Mutating a nanobody against a bacterial sorting domain protein

The target is a T9SS type A sorting domain-containing protein from Aestuariivivens, possibly a single domain of it: MPVEEFILNKTLNIFPNPLRHGNDITVSFGSLITVKASLYSITGKKIFQVNIENQDRKVINLTNLVNGVYMLKIEKGEALVTRKIVIMK

The starting binder is a nanobody, numbered sequentially like the target: EVQLVESGGGLVQAGGSLGLSCSASGLAVGILYRGWYRQAPGKQREFVARIDNRGFIAYADTVKGRFTISRDNAKNTVYLQMNSLKPEDTAVYYCSSRDFGFIKYWGQGTLVTVSS

Computed backbone of the complex, before any changes:
């Protein structure tokens, strides 16, 4: 496992999760980072992708998603980290 | 039930080559990535290679340039071609998969022994 992947997996934080109220989640990295973030359904369908450039956090709007479980995929070079996102509004 | 079955392990001299394959059955949801890990006796299991759902590949630094991962989606099979083998590559090699439903799958492992 690349050292960058281990560090990213340790520092990545997402809130609120579950999303019970409102439409936004915050993806926090703990320090300035450049990554690609992609959201997938549990069947593997890509819902959206966003580039995050030199930011320590990103607010992502999920207004148009139905309740359910999703996977957030974070990529930095060869490093790949995933998180479960739960929408329960 | 998902099953991952490795094959191709064996004994090979240093500098030689060996190809591993891993077939999967029972996959019901989308697969995020498939890959290979290895574990030498008394050591932690370590990452070797993966290929994700978009075809992007990552390798451990210790195998870059010597190992090649590939796949045949029609056969639900992933391959690891190992060239320029070293005694340090001796390990049990495990096939793995991770689905978008947050489940990891492991094979039983296949032993690769590289003699000096």
């Amino acid at each position: 496992m690349p050292v960058e992947e281990f560090i990213l997996n340790k520092t990545l934080n997402i809130f609120p999760n579950p999303l019970r109220h409102g439409n936004d989640i915050t993806v926090s990295f703990g320090s300035l980072i450049t990554v690609k973030a992609s959201l997938y359904s549990i069947t593997g369908k890509k819902i959206f992708q966003v580039n995050i450039e030199n930011q320590d956090r990103k607010v992502i709007n999920l207004t148009n998603l139905v309740n359910g479980v999703y996977m957030l995929k974070i990529e930095k070079g060869e490093a790949l980290v995933t998180r479960k996102i739960v929408i329960m509004k | 039930e998902v099953q991952l079955v490795e094959s191709g392990g064996g004994l090979v001299q240093a500098g030689g080559s060996l190809g591993l394959s891993c077939s999967a059955s029972g996959l019901a949801v989308g697969i995020l990535y498939r890959g290979w890990y290895r574990q030498a006796p008394g050591k932690q299991r370590e990452f070797v290679a993966r290929i994700d759902n978009r075809g992007f590949i990552a390798y451990a630094d210790t195998v870059k340039g010597r190992f090649t991962i590939s796949r045949d989606n029609a056969k639900n099979t992933v391959y690891l071609q190992m060239n320029s083998l070293k005694p340090e590559d001796t390990a049990v090699y495990y096939c793995s998969s991770r689905d978008f439903g947050f489940i990891k799958y492991w094979g039983q492992g296949t032993l690769v022994t590289v003699s000096s």

All structures and binding effects described here are model predictions, and none is an experimental finding.

Trial 1 combines two binder mutations, Asn53→Asp in CDR2 and Phe100→Ile in CDR3. Asn53 hydrogen-bonds to the target's Lys73, while Phe100 rests against the target's Tyr40, Ile42, Gly44 and Met71. As far as predicted binding goes, the pair is highly detrimental, and the starting design is kept. The variant cannot be placed reliably on the target. Losing a broad aromatic contact is a plausible cause, but the two effects cannot be separated here.

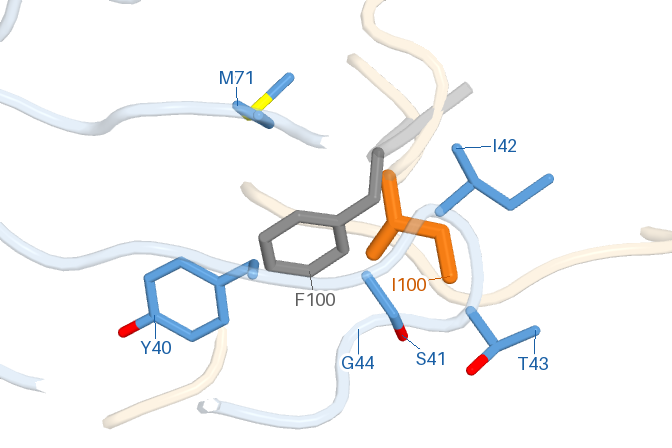
Phe100→Ile laid onto the earlier design's pose near target Tyr40, Ile42 and Met71, with the old side chain gray, the new one orange and target residues blue. Each close-up shows one of several predicted models, with close polar atoms joined by dashes; the text goes by what most predictions agree on, which may be fewer bonds.

Trial 2 makes Phe100→Asp and Gly101→Arg in CDR3. Beside the contacts of Phe100, Gly101 only grazes the target's Ile42. Introducing both mutations sharply lowers the binder's predicted affinity, and they are dropped. No dependable complex emerges, perhaps because two charges now face a largely nonpolar patch that would poorly repay their loss of water.

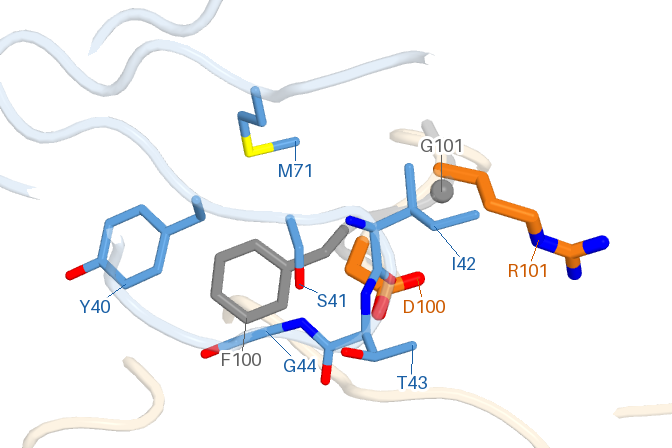
Phe100→Asp and Gly101→Arg laid onto the earlier design's pose, near target Tyr40, Ile42 and Met71.

Trial 3 pairs Asp52→Thr in CDR2 with Phe102→Leu in CDR3. Asp52 forms a salt bridge with the target's Lys73, though it also lies near the like-charged Glu75. Phe102 lies against target Val69, Tyr70, Met71, Arg83 and Lys84. In the model, the pair appears to impair binding severely and is discarded. The binding geometry becomes uncertain, and the lost charge, the lost ring or both could be responsible.

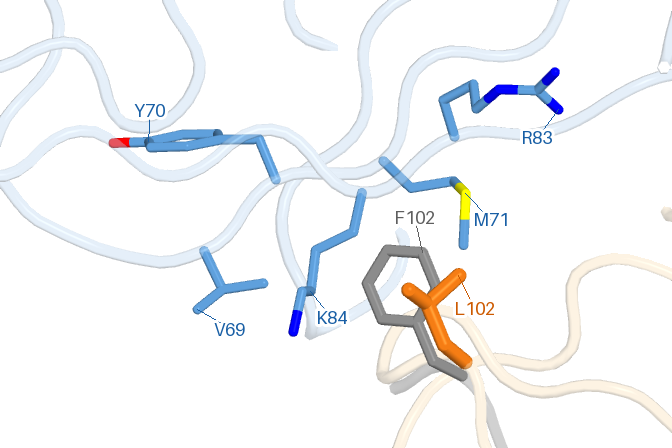
Phe102→Leu, with target Val69, Tyr70, Met71, Arg83 and Lys84.

Trial 4 tests Gly30→Asp in CDR1, where the glycine brushes the target's loop residues Ile42 and Thr43. Against the target, this makes for a worse predicted binder, so glycine stays. No reliable arrangement is found. So light a contact explains little, although a side chain might crowd the target loop or restrict the binder's backbone.

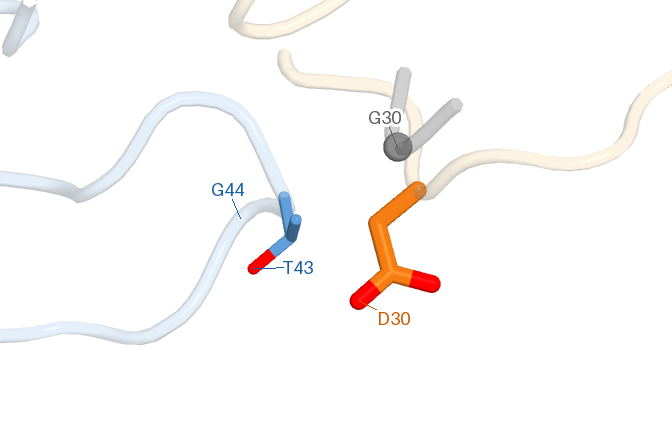
Gly30→Asp, with target Thr43 and Gly44.

Trial 5 makes Phe102→Ser alone, replacing the ring that lies on the target's strands around Met71 and Arg83. For computed binding, the mutation is strongly detrimental and is not retained. The model settles on no clear complex. A small, polar serine presumably cannot cover the surface that phenylalanine buries, including the hydrocarbon stems of target Arg83 and Lys84.

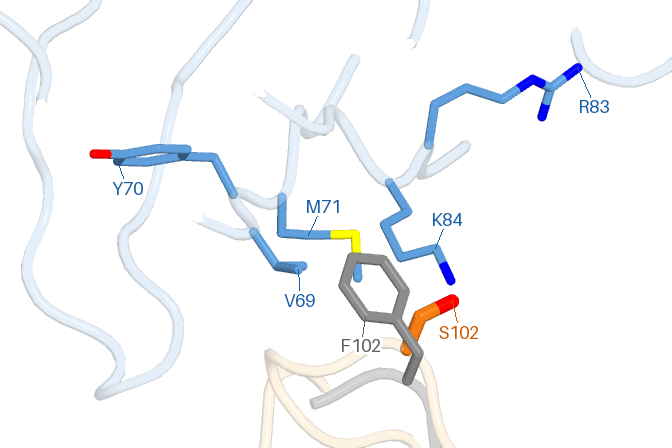
Phe102→Ser, with target Val69, Tyr70, Met71, Arg83 and Lys84.

Trial 6 combines Asn53→Asp with Ala58→Leu, both in CDR2. Asn53 supplies its hydrogen bond to target Lys73, and Ala58 sits against target Glu78. Introducing the pair greatly lowers the expected affinity, and the starting design stands. The variant's position on the target is unresolved. Aspartate could in principle pair with lysine, but any such gain is not enough here.

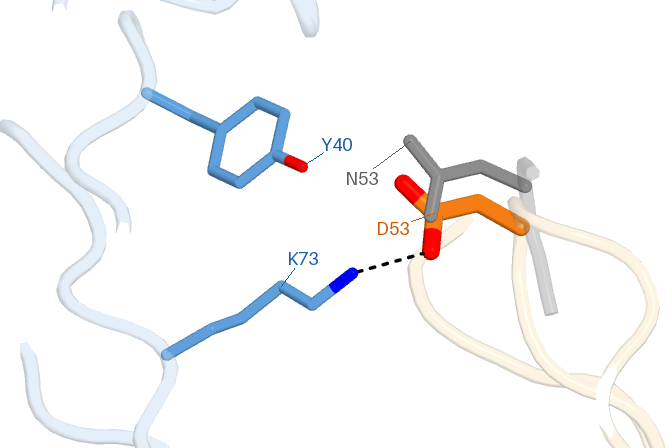
Asn53→Asp, with target Tyr40 and Lys73.

Trial 7 isolates Ala58→Leu, enlarging the methyl group that meets the target's Glu78. In the prediction, it appears to impair binding severely, and alanine is kept. With no trustworthy complex to inspect, the likely explanation is that leucine is too bulky to fit against this target loop. This mutation could account for trial 6, leaving the effect of Asn53→Asp unknown.

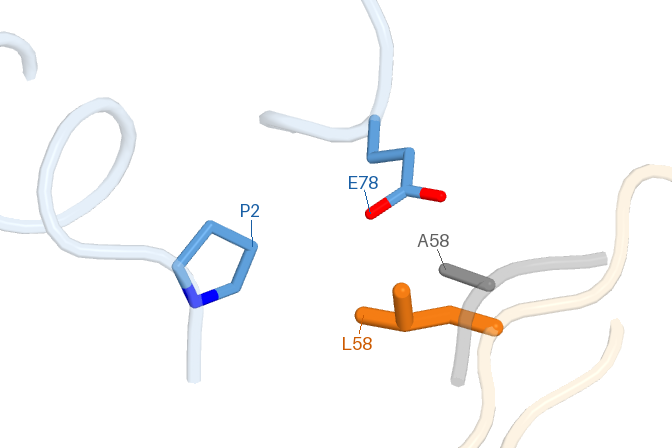
Ala58→Leu, with target Pro2 and Glu78.

Trial 8 makes Phe100→Leu and Phe102→Met, exchanging the two binder rings that share the target's Met71. Against the target, these make for a much worse predicted binder and are set aside. No convincing docked structure results. Both replacements are hydrophobic, which suggests that at least one position also needs the size or flat shape of a ring.

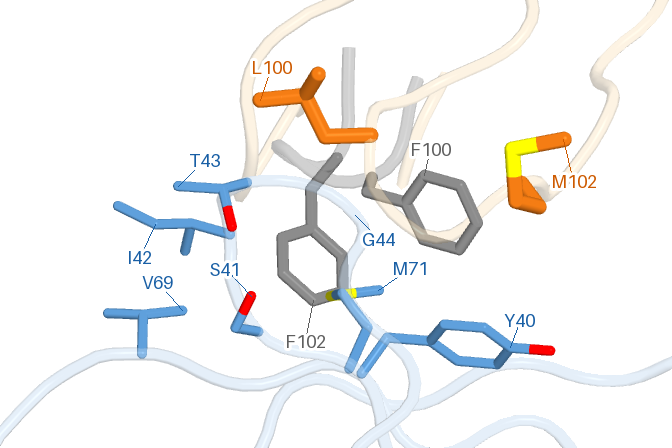
Phe100→Leu and Phe102→Met, with target residues including Tyr40, Ile42, Val69 and Met71.

Trial 9 tests Arg98→Gln in CDR3, where the arginine makes only glancing contact with the target's Thr82. As far as modelled binding goes, the mutation is detrimental, and it is rejected. The placement of the variant is uncertain. The old contact does not explain the loss, though the shorter glutamine may offer less surface to the target.

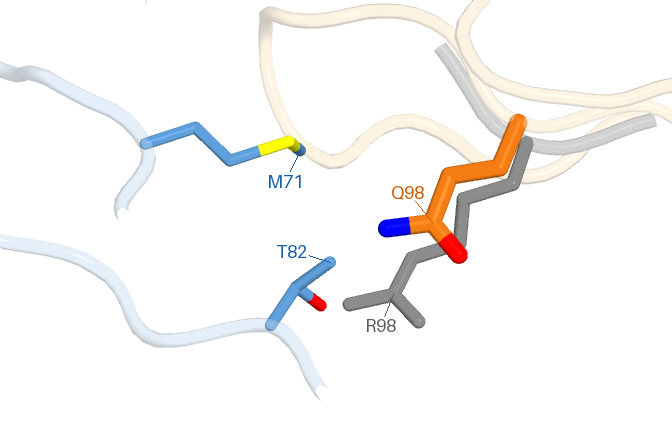
Arg98→Gln, with target Met71 and Thr82.

Trial 10 combines Ile57→Leu in CDR2 with Arg98→Tyr. The old residues lightly touch the target's Glu78 and Thr82, respectively. Introducing the pair raises the predicted affinity, and this variant becomes the best design so far. Leu57 still only skims Glu78, whereas Tyr98 lies against target Met71 and Thr82 and hydrogen-bonds to Thr82. A ring with a polar hydroxyl seems suited to this mixed surface, but neither mutation is tested alone, so the gain belongs to the pair.

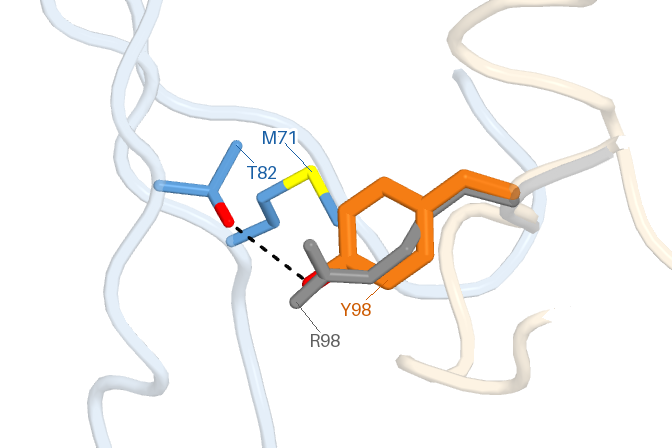
Arg98→Tyr, with target Met71 and Thr82.

Trial 11 adds Phe100→Ile to the design carrying Leu57 and Tyr98. Phe100 still covers the target's Tyr40, Ile42, Gly44 and Met71. The mutation appears to impair computed binding severely and is not adopted. Again the binder cannot be positioned with confidence, this time after a single change. Branched isoleucine probably cannot spread across this patch as a flat ring does, especially over Gly44, which has no side chain to meet it.

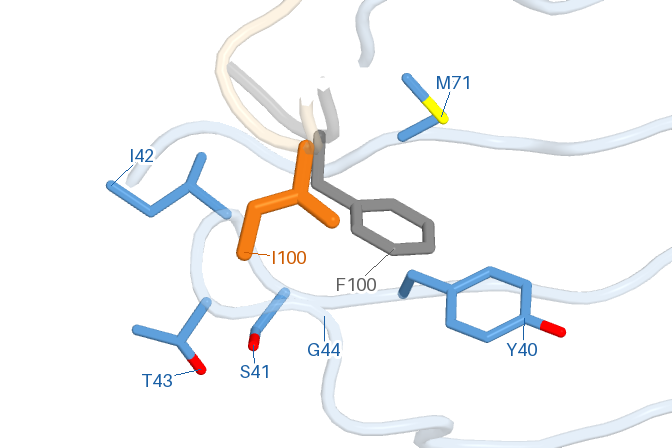
Phe100→Ile laid onto the earlier design's pose, near target Tyr40, Ile42, Gly44 and Met71.

Trial 12 tries Phe102→Ser in the same background, where Phe102 contacts target Tyr70, Met71, Arg83 and Lys84. Against the target, it makes for a far worse binder in the model, and phenylalanine stays. No well-defined complex is obtained. Although Tyr98 also touches Met71, it apparently cannot make up for the missing ring.

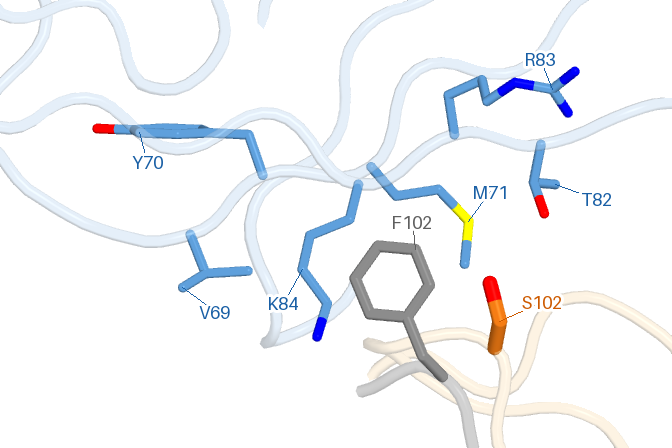
Phe102→Ser laid onto the earlier design's pose, near target Tyr70, Met71, Arg83 and Lys84.

Trial 13 reverses a charge in CDR2 with Arg54→Asp. In the best design so far, Arg54 forms a salt bridge with the target's Glu75 but lies near the positive Lys36. For predicted binding, the mutation is beneficial and is carried forward. Asp54 forms a salt bridge with target Lys73, and the binder's Asn53 gains a hydrogen bond to target Tyr40. The nearby lysines probably make a negative charge the better match, even though it sits close to Glu75.

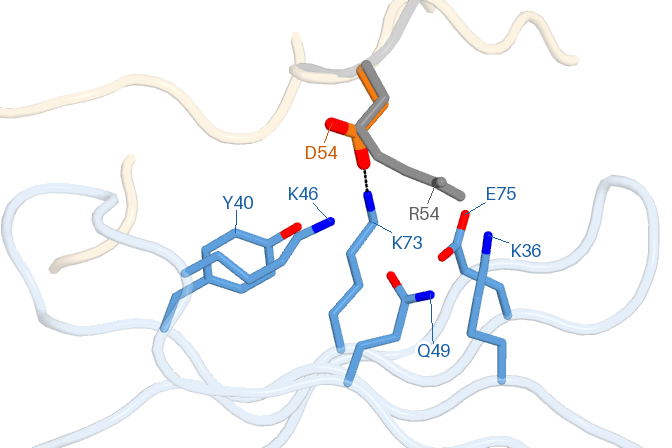
Arg54→Asp, with target residues including Lys36, Tyr40, Lys46, Lys73 and Glu75.

Trial 14 applies Phe100→Ile to the design that now includes Asp54, with the ring still on target Tyr40, Ile42, Gly44 and Met71. Introducing it steeply lowers the modelled affinity, so it is discarded. The complex is once more ill-defined, suggesting that better charge pairing in CDR2 cannot substitute for aromatic packing in CDR3.

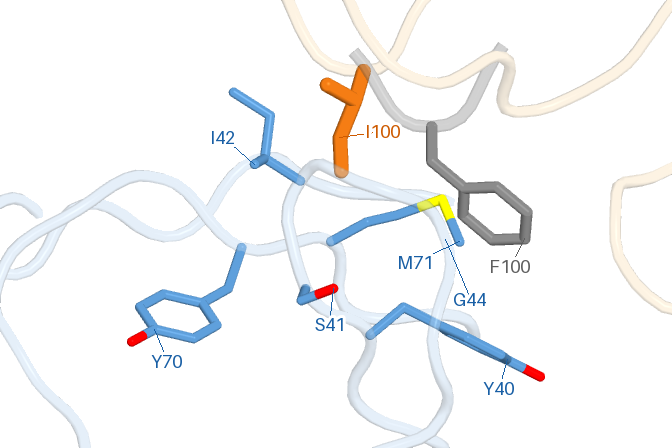
Phe100→Ile, with target residues including Tyr40, Ile42, Gly44 and Met71.

Trial 15 makes Phe56→Tyr in CDR2, where the ring just reaches the target's Lys36 and Glu75. The mutation appears to impair predicted binding and is dropped. Tyr56 keeps the same marginal contacts, so its hydroxyl finds no evident partner, but the contacts do not otherwise explain the decline.

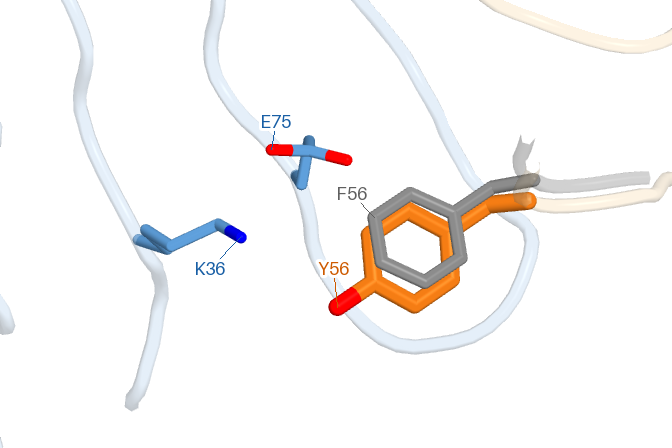
Phe56→Tyr, with target Lys36 and Glu75.

Trial 16 tests Asp99→Gly in CDR3, at a residue in faint contact with the target's Met71. Against the target, this makes for a worse computed binder, and aspartate is retained. Gly99 touches Met71 just as lightly. The cause may instead be flexibility, since glycine could loosen the loop that presents Tyr98, Phe100 and Phe102.

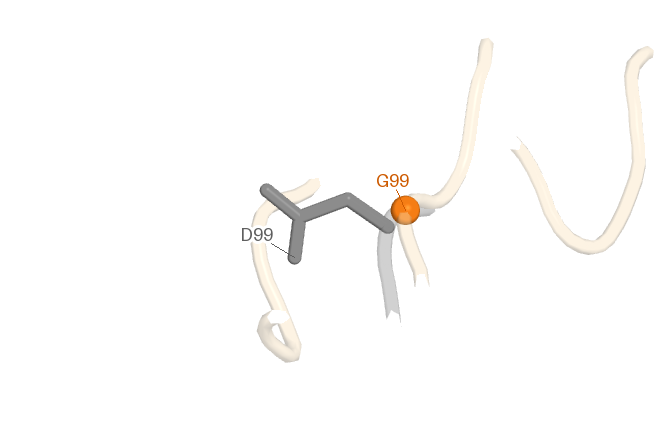
Asp99→Gly, with no target residue close enough to be drawn.

Trial 17 makes Phe56→Ser, replacing the ring at the fringe of target Lys36 and Glu75. As far as expected binding goes, it is beneficial, and the variant becomes the best design so far. Ser56 only grazes Glu75, but elsewhere the binder's Phe47 now meets target Pro2, and the backbone of its Tyr59 hydrogen-bonds to target Glu78. Removing bulk may let the nanobody settle more closely, a reading consistent with the decline seen for the larger tyrosine.

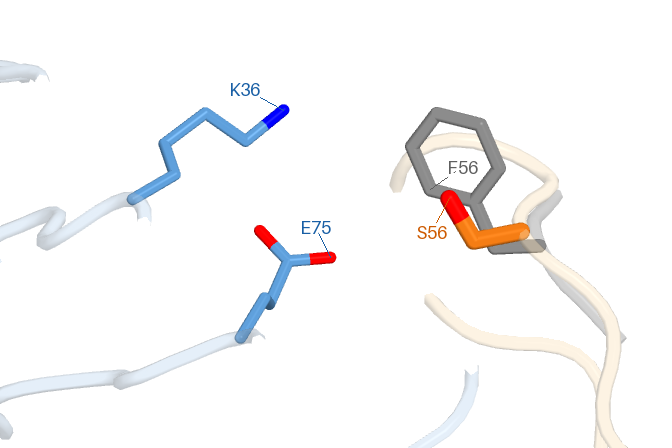
Phe56→Ser, with target Lys36 and Glu75.

Trial 18 adds Phe102→Val to the design carrying Ser56, at the ring that rests on target Tyr70, Met71, Arg83 and Lys84. Introducing it drastically lowers the predicted affinity, and it is not kept. No credible complex is found. Valine is nonpolar but, like serine, is probably too small to span these strands.

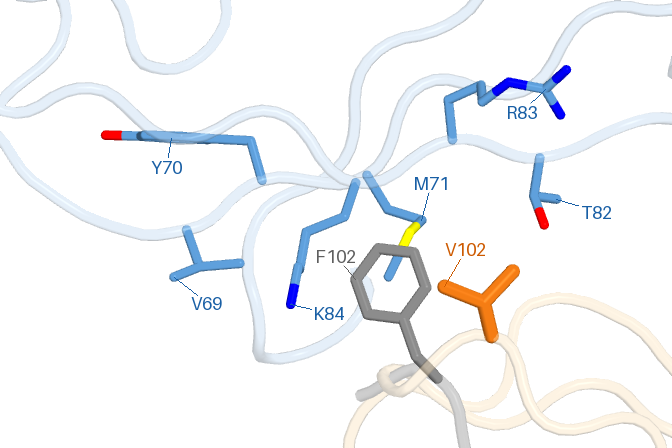
Phe102→Val, with target residues including Tyr70, Met71, Arg83 and Lys84.

The best design overall comes from trial 17 and carries Arg54→Asp, Phe56→Ser, Ile57→Leu and Arg98→Tyr. It is predicted to bind far better than the starting nanobody, with a confidently modelled interface. Its sequence is: EVQLVESGGGLVQAGGSLGLSCSASGLAVGILYRGWYRQAPGKQREFVARIDNDGSLAYADTVKGRFTISRDNAKNTVYLQMNSLKPEDTAVYYCSSYDFGFIKYWGQGTLVTVSS

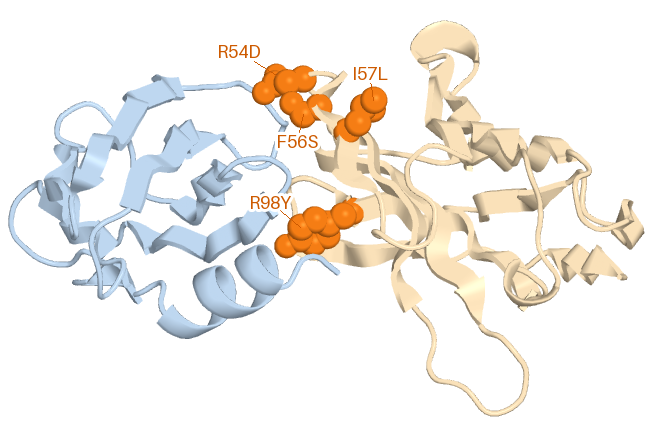
The whole final complex, with the target pale blue, the binder pale orange and side chains that differ from the start as orange spheres.

For this target, the predictions favor a cluster of aromatic binder residues around its Met71. Phe100 covers the patch extending to target Tyr40, Ile42 and Gly44, and Phe102 covers the strands toward Arg83 and Lys84. Tyr98, gained together with Leu57, adds packing and a hydrogen bond at target Thr82. The binder's Leu32 also contacts Met71, and its Tyr33 rests on target Leu80.

Around the target's Lys73, the predictions favor acidic and polar side chains. In the final model, binder Asp52 and Asp54 both form salt bridges with that lysine, Asp54 also reaches target Lys46, and Asn53 hydrogen-bonds to Lys73 and Tyr40. Positive charge has its place elsewhere, with binder Arg50 and Lys64 pairing with target Glu5 and Glu78, respectively, although neither is varied here.

The predictions also favor small residues at binder positions 30, 56 and 58, namely glycine, serine and alanine. They argue against added bulk at those sites, glutamine at 98, glycine at 99 and, most consistently, trading Phe100 or Phe102 for a smaller, nonaromatic side chain, even a hydrophobic one.